Interface edits in a minibinder against a bacterial DUF4258 domain-containing protein

The target is a bacterial DUF4258 domain-containing protein, or one domain of it: MPLGKQLKQFRVTIAADNIVAECWRKKFLSRIKQIQALVRNGLYYLTEHADEEAVTDGFDIYDVEQGILTGNIRKIWPKEGKYEVVGSALDGRRIGIVCRLTPGGKVRVITVYEDKPK

The starting design is a 92-residue minibinder: MLINIHFDNGSVLSLEQKDDGTVSVSARYSQPALKRLFERIVNRVKNQVGGLEFDFGKSMSRAEQIAAQAEMYTDIMIEAIDEVIEEHEAAQ

In silico complex, binder last:
């Protein structure tokens, strides 16, 4: 087998406590900026379910928008392509927002809730 | 942290970042004929890593910084492998 061909097949491993989990989260530094840019340009919407949840916790669409624009990704569901963003609502309450990027280039807000300490 | 690239032939390219931030790069090759190719790969990785400057926001923890560095180091290692292979095949 030619020497160059022998080096074309490989796999990568990373050995680091806690850092492996954080490495996956770091991929989404650019993802949060992408989400915020879409929201800033009005390229987002709430599902009916997310809108109902927002109303239940006393949030309107402007609270959701502020929450995303001030927020950071806290949790990722890679198999579902979902992101949890946690930020601040207009009244200062912490707001949690679960969303996806759609193939059409918008942010779909799936879940909205007040983020409270447990 | 320690990044290993395990080739199907049993060779390994390794990059380790120590707690003080210093980086060492090494290889273990499966046969003597691979020695010069791995020397080229290791040197290219060292040069690319040595030229990096990281600008992390003040809000990033040390763990977040290390994870971001690990991702960039992995990309550098893979790119170095691909470039050296391309150069080798072009010279055949």
């Amino acid at each position: 087998m030619p020497l160059g061909k022998q080096l074309k097949q490989f796999r990568v491993t990373i050995a680091a406590d806690n850092i492996v989990a954080e490495c996956w989260r770091k991929k989404f530094l650019s993802r949060i900026k992408q989400i915020q840019a879409l929201v800033r340009n009005g390229l987002y919407y709430l599902t009916e379910h997310a809108d109902e949840e927002a109303v239940t916790d006393g949030f309107d669409i402007y609270d959701v928008e502020q929450g995303i624009l001030t927020g950071n990704i806290r949790k990722i569901w890679p198999k579902e392509g979902k992101y949890e963003v946690v930020g601040s609502a207009l009244d200062g309450r912490r707001i949690g927002i679960v969303c996806r990027l759609t193939p059409g280039g918008k942010v779909r807000v799936i879940t909205v809730y007040e983020d409270k300490p447990k | 942290m320690l990044i290993n690239i395990h080739f199907d032939n049993g060779s390994v390219l390794s990059l380790e970042q120590k707690d003080d931030g210093t980086v060492s790069v090494s290889a273990r090759y499966s046969q003597p004929a691979l020695k010069r190719l791995f020397e080229r790969i290791v040197n290219r990785v060292k040069n690319q890593v040595g030229g990096l400057e990281f600008d992390f926001g003040k809000s990033m923890s040390r763990a977040e910084q290390i994870a971001a560095q690990a991702e960039m180091y992995t990309d550098i290692m893979i790119e170095a492998i691909d470039e050296v292979i391309e150069e080798h095949e072009a010279a055949q």

At the site, the binder's first strand pairs through its backbone with target R11, T13 and A15. Side chains from this strand and both binder helices cover a hydrophobic surface formed by target L3, L7, F10, V12 and I14. All structures and binding effects here are computed rather than measured, and may be mistaken. Each step edits the incumbent, the best binder so far.

Step 1 changes A to L at position 33, A to E at position 68 and E to Q at position 89. Binder A33 rests against target L3, A68 has no steady contact, and E89 forms a salt bridge with target K8. If these edits were made, binding would probably be compromised, so the starting design stays. The variant cannot be placed reliably on the target. Crowding at position 33 and loss of the charge pair are possible causes, but neither is isolated.

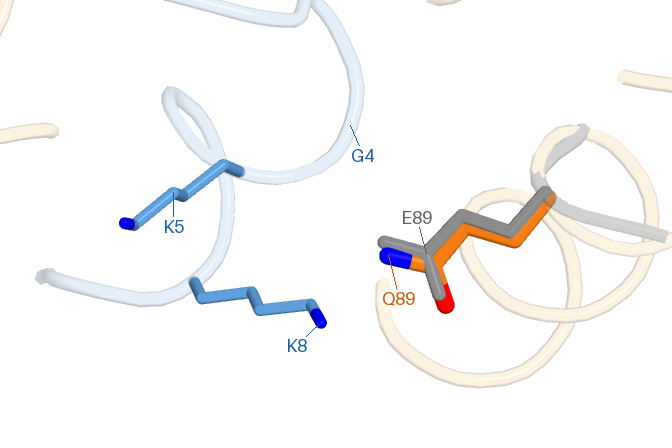
E to Q at position 89 is overlaid on the earlier pose near target G4, K5 and K8, with the old side chain gray, the new one orange and target residues blue. Each close-up shows one of several predicted models, with close polar atoms joined by dashes; some don't hold up in repeat predictions, and the text doesn't count them.

Step 2 changes D to E at position 82, in the second helix, where the aspartate has no steady target contact. The variant shows far better predicted binding and becomes the incumbent. Binder E82 forms a salt bridge with target R25, plausibly because the extra methylene brings the carboxylate within reach. Binder A67 and E71 leave target C23 and K27, respectively, which suggests that the pose also shifts.

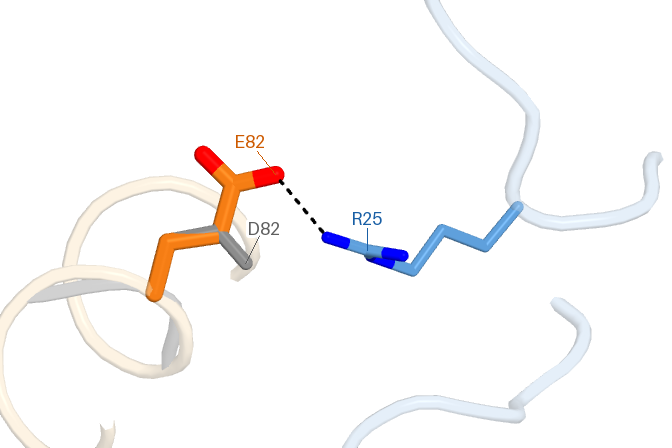
D to E at position 82 is shown with target R25, the old binder overlaid on the new pose.

Step 3 changes I to V at position 3, F to Y at position 7 and A to T at position 70. Binder I3 packs against target I14, which binder A70 only grazes, and binder F7 lies against target L7 and F10. The model indicates essentially unaltered binding, and the edits are not kept. Binder V3 and Y7 retain the old partners, while T70 sits more closely against target I14. These modest changes appear to preserve the hydrophobic fit without improving it.

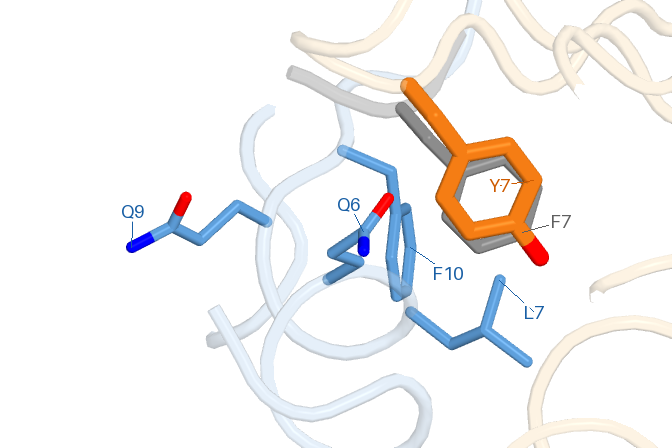
F to Y at position 7 is shown with target Q6, L7, Q9 and F10.

Step 4 changes G to E at position 51, at the end of the first helix, where the glycine brushes target R74. If this edit were made, binding would probably be about the same, and the incumbent stands. The glutamate also makes only marginal contact with target R74. A nearby opposite charge seems to offer little when no salt bridge forms.

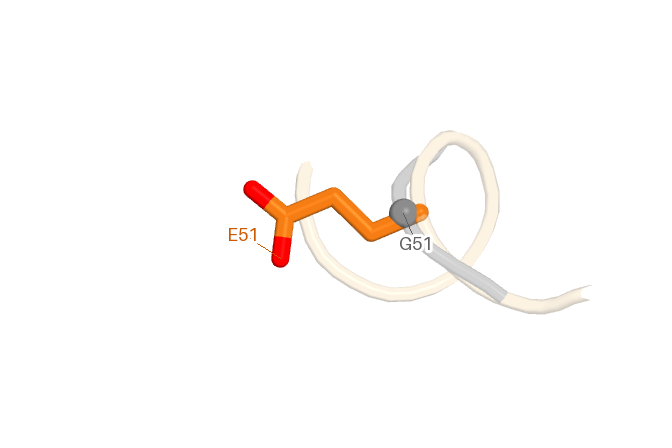
G to E at position 51 is shown with no target residue close enough to draw.

Step 5 changes Q to V at position 48, D to V at position 75 and E to L at position 89. Binder Q48 grazes target N72, D75 touches target S30 and hydrogen bonds to the backbone of target R31, and E89 pairs with target K8. The variant shows poorer predicted binding and is dropped. Binder V48 has no steady partner, V75 lies against target F28 and S30, and L89 only skims target G4, K5 and K8. Losing the hydrogen bond and salt bridge likely outweighs the gains, which include binder Q31 bonding to target Q6 and binder T74 meeting target F28.

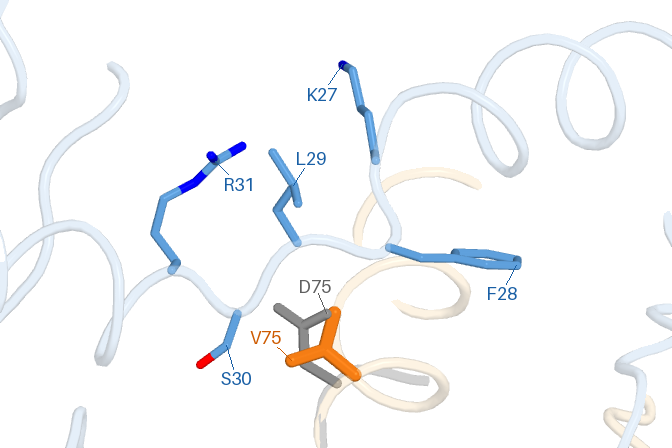
D to V at position 75 is shown with the target segment from K27 to R31.

Step 6 changes L to I at position 37, E to R at position 71 and I to A at position 81. Binder L37 contacts target L3, E71 forms a salt bridge with target R31, and I81 packs against target F10. The model indicates severely impaired binding, and the incumbent is retained. Binder R71 puts a positive charge beside target R31, A81 no longer reaches the target, and I37 only brushes target L3 and L7. Binder I5, A33 and L34 also lose contacts. Repulsion and looser packing probably both contribute.

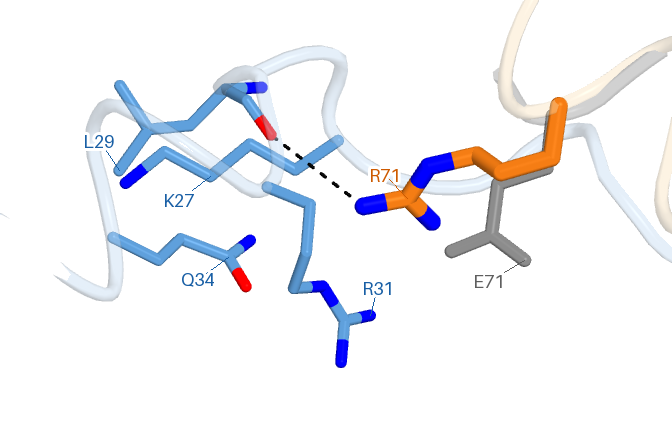
E to R at position 71 is shown with target K27, L29, R31 and Q34.

Step 7 changes I to T at position 81, E to K at position 83 and I to V at position 85. Binder I81 covers target F10, E83 has no steady partner, and I85 lies against target G4, L7 and K8. With these edits, binding would probably be badly compromised, so none is kept. Binder V85 retains its partners and K83 gains none, while T81 leaves target F10 and just reaches target L7. As in step 6, losing hydrophobic bulk at position 81 is a plausible cause, although that edit is not made alone.

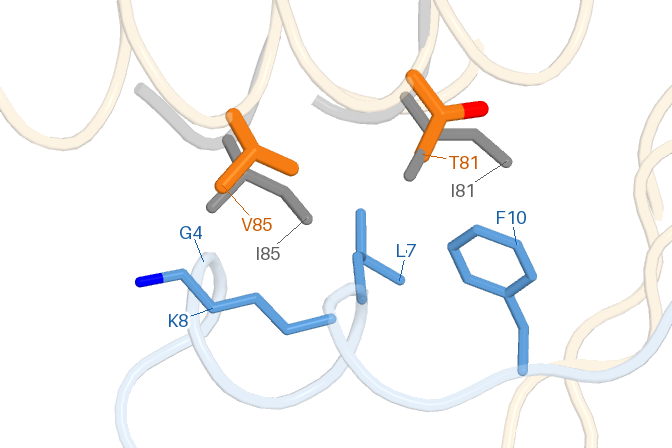
I to V at position 85 and I to T at position 81 are shown with target G4, L7, K8 and F10.

Step 8 changes M to V at position 1, E to W at position 71 and E to Y at position 82. Binder M1 lightly touches target A15 and A16, while the glutamates pair with target R31 and R25, respectively. The variant shows far poorer predicted binding and is discarded. No dependable bound arrangement emerges. Replacing the acidic partners of these arginines with bulky, neutral rings is the likely difficulty.

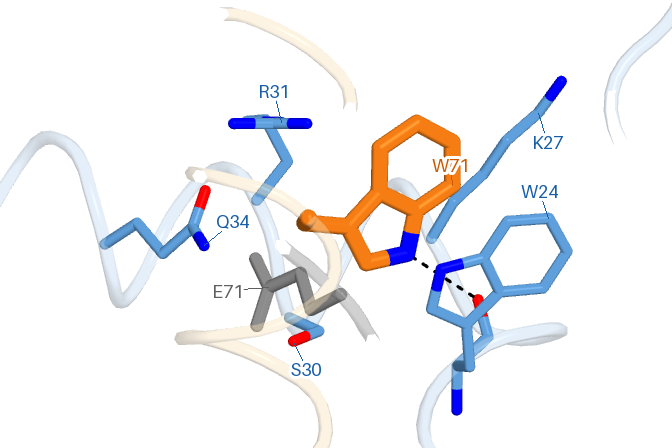
E to W at position 71 is shown with target W24, K27, S30, R31 and Q34.

Step 9 changes D to L at position 8, in the loop after the first strand. The aspartate packs against target Q9 and shares a backbone hydrogen bond with it. Modelled binding is about unaltered, and the incumbent keeps D8. Leucine preserves both interactions, presumably because neither needs a carboxylate.

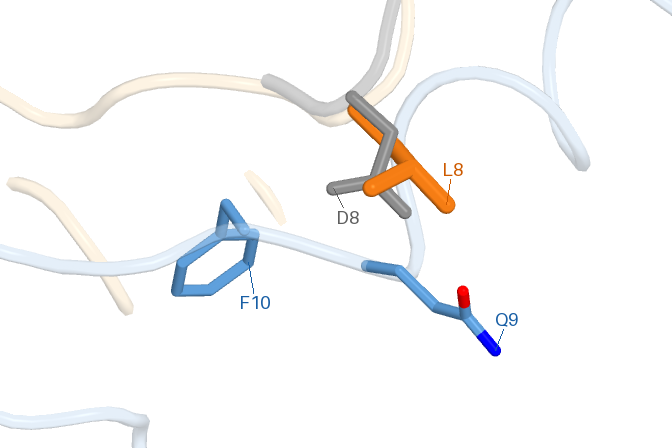
D to L at position 8 is shown with target Q9 and F10.

Step 10 changes I to L at position 5, M to Q at position 60 and D to T at position 75. Binder I5 contacts target F10 and V12, M60 covers target P78 and K79, and D75 engages target S30 and the backbone of target R31. If these edits were made, binding would probably be greatly compromised, and they are set aside. Binder L5 keeps its partners, but Q60 and T75 have no steady ones. Other contacts rearrange, with binder L52 leaving target I76. The losses at positions 60 and 75 are the likelier causes, though their shares are unknown.

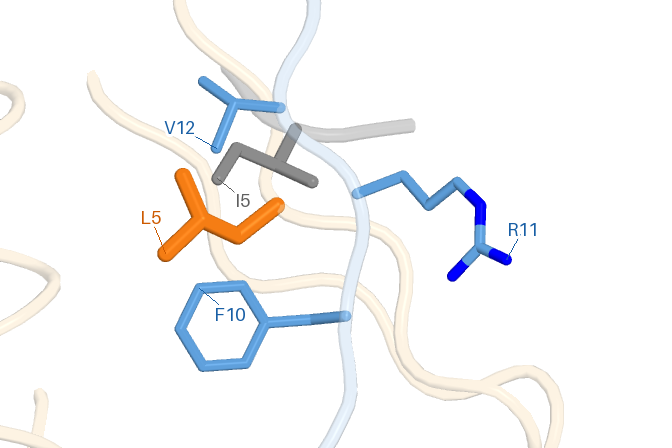
I to L at position 5 is shown with target F10, R11 and V12.

Step 11 changes G to P at position 57, M to G at position 72 and E to N at position 79. Binder G57 has no steady contact, M72 packs against target I73 and I76, and E79 forms a salt bridge with target K33. The variant shows better predicted binding and becomes the incumbent. Binder P57 meets target K79, G72 only grazes target I76, and N79 hydrogen bonds to target S30 while also touching target I32. Binder E83 takes over the bridge to target K33, whereas binder D55 and E71 lose theirs to target K75 and R31. A stiffer loop and a closer polar fit at position 79 may outweigh the losses, but this step cannot divide the credit.

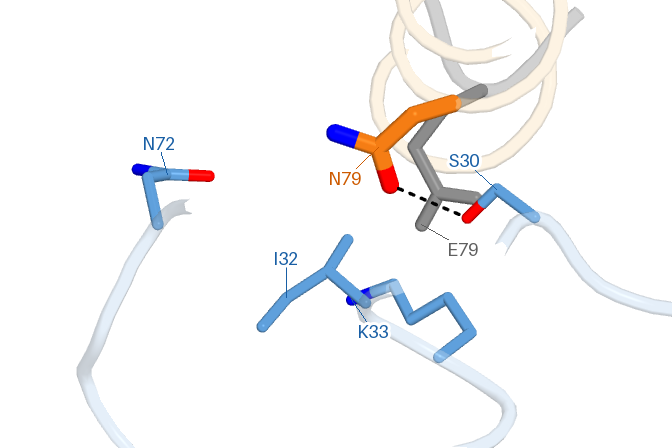
E to N at position 79 is shown with target S30, I32, K33 and N72.

Step 12 changes M to L at position 1, F to Y at position 7 and D to N at position 8. Binder M1 touches target A16, F7 covers target L7 and F10, and D8 now pairs with target R25 as well as engaging target Q9. The model indicates impaired binding, so the incumbent stands. Binder Y7 keeps its partners, but L1 and N8 make only glancing contact, and binder I5, I81 and E83 lose interactions. Since tyrosine is tolerated in step 3, the lost charge pair at position 8 is a more plausible cause.

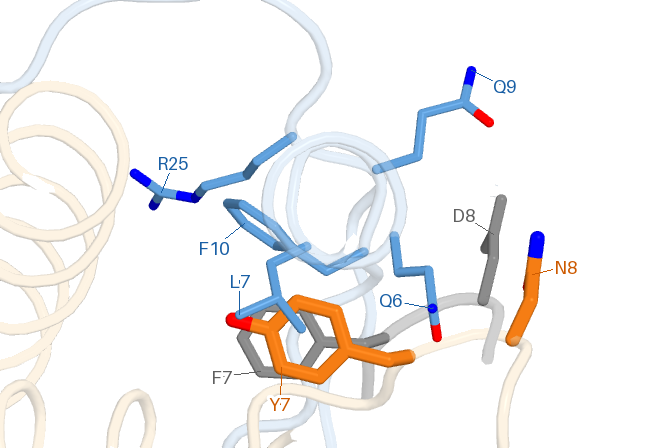
F to Y at position 7 and D to N at position 8 are shown with target Q6, L7, Q9, F10 and R25.

Step 13 changes F to V at position 56, a loop residue whose ring lies against target P78. If this edit were made, binding would probably be severely compromised, and phenylalanine is retained. Valine makes no steady contact, and more distant interactions shift, including loss of the bond between binder N79 and target S30. Aromatic rings pack well against proline, and valine is probably too short to anchor this loop.

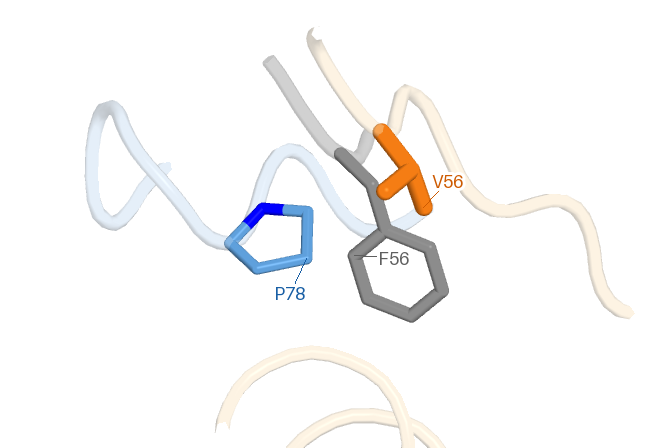
F to V at position 56 is shown with target P78.

Step 14 changes N to E at position 79, where the asparagine bonds to target S30 and touches target I32. The variant shows far poorer predicted binding and is not kept. Its placement on the target is uncertain, so no new contacts can be assigned. Glutamate occupies this position in the incumbents before step 11, which suggests that the need for a short, neutral amide depends on the accompanying edits at positions 57 and 72.

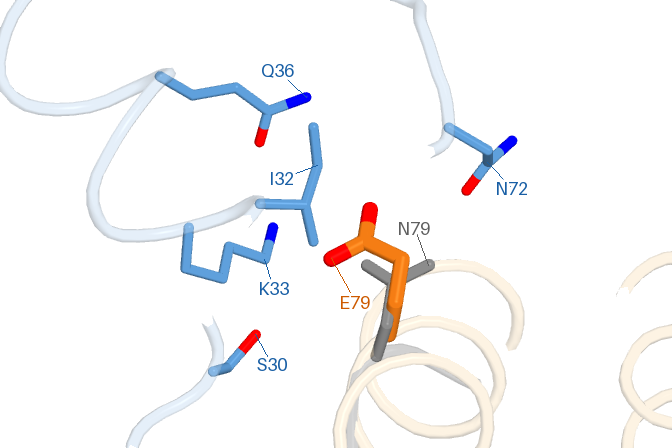
N to E at position 79 is shown with target S30, I32, K33, Q36 and N72.

Step 15 changes D to M at position 8, N to T at position 9 and A to W at position 33. Binder D8 engages target Q9 and R25, N9 hydrogen bonds to target Q6, and A33 touches target L3. Modelled binding is strongly impaired, and the incumbent stays. Binder M8 holds target Q9 but lacks the salt bridge, T9 touches target Q6 without the hydrogen bond, and W33 remains against target L3. Binder N79 also loses its bond to target S30. These polar losses may explain the result, with tryptophan's bulk a possible contributor.

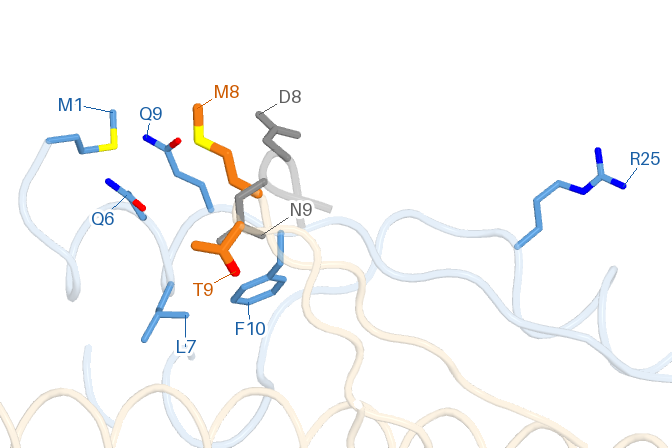
D to M at position 8 and N to T at position 9 are shown with target M1, Q6, L7, Q9, F10 and R25.

Step 16 changes E to N at position 64, where the glutamate forms a salt bridge with target K79. With this edit, binding would probably be compromised, so glutamate is kept. Asparagine has no steady partner, likely because it is shorter and uncharged, and binder M60 leaves target P78. A restored bridge between binder D55 and target K75 apparently does not compensate.

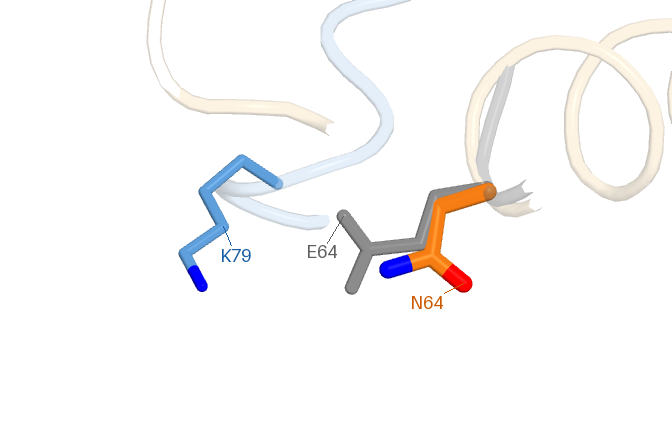
E to N at position 64 is shown with target K79.

The best design overall carries D to E at position 82, G to P at position 57, M to G at position 72 and E to N at position 79. Its interface is confidently modelled, and its predicted binding is far better than that of the start. Its sequence is: MLINIHFDNGSVLSLEQKDDGTVSVSARYSQPALKRLFERIVNRVKNQVGGLEFDFPKSMSRAEQIAAQAEGYTDIMINAIEEVIEEHEAAQ

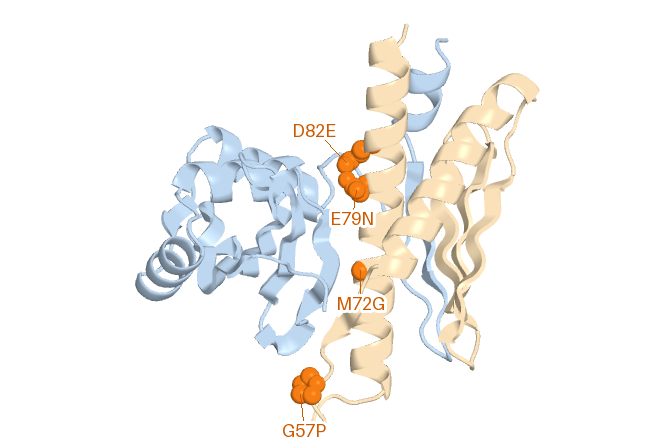
The final complex is shown with the target pale blue, the binder pale orange and the side chains that differ from the start as orange spheres.

The predictions favor a binder that pairs its strands with target R11 to A15 and target R74 to I76, and covers the hydrophobic surface around target L7 and F10 with binder positions 5, 7, 78, 81 and 85. Conservative edits at positions 3 and 7 appear tolerable, whereas small or polar residues at position 81 occur only in variants predicted to bind far more poorly. Around target P78 and K79, single edits support an aromatic ring at binder position 56 and an acid at position 64, with less direct support for binder P57 and M60.

Along the target's basic stretch from R25 to K33, the predictions favor aspartate at binder position 75, asparagine at position 79 in the final setting, and an acid within reach of target R25. Glutamate at position 82 gives a large predicted gain alone, although binder D8 holds that salt bridge in the final model. Binder E83 and E89 complement target K33 and K8. The predictions argue against shortening the hydrophobic anchors, placing positive charge beside target R31, or trading engaged acids for hydrophobic residues. Because partners shift as edits accumulate, a residue tolerated in one incumbent needs checking again in the next.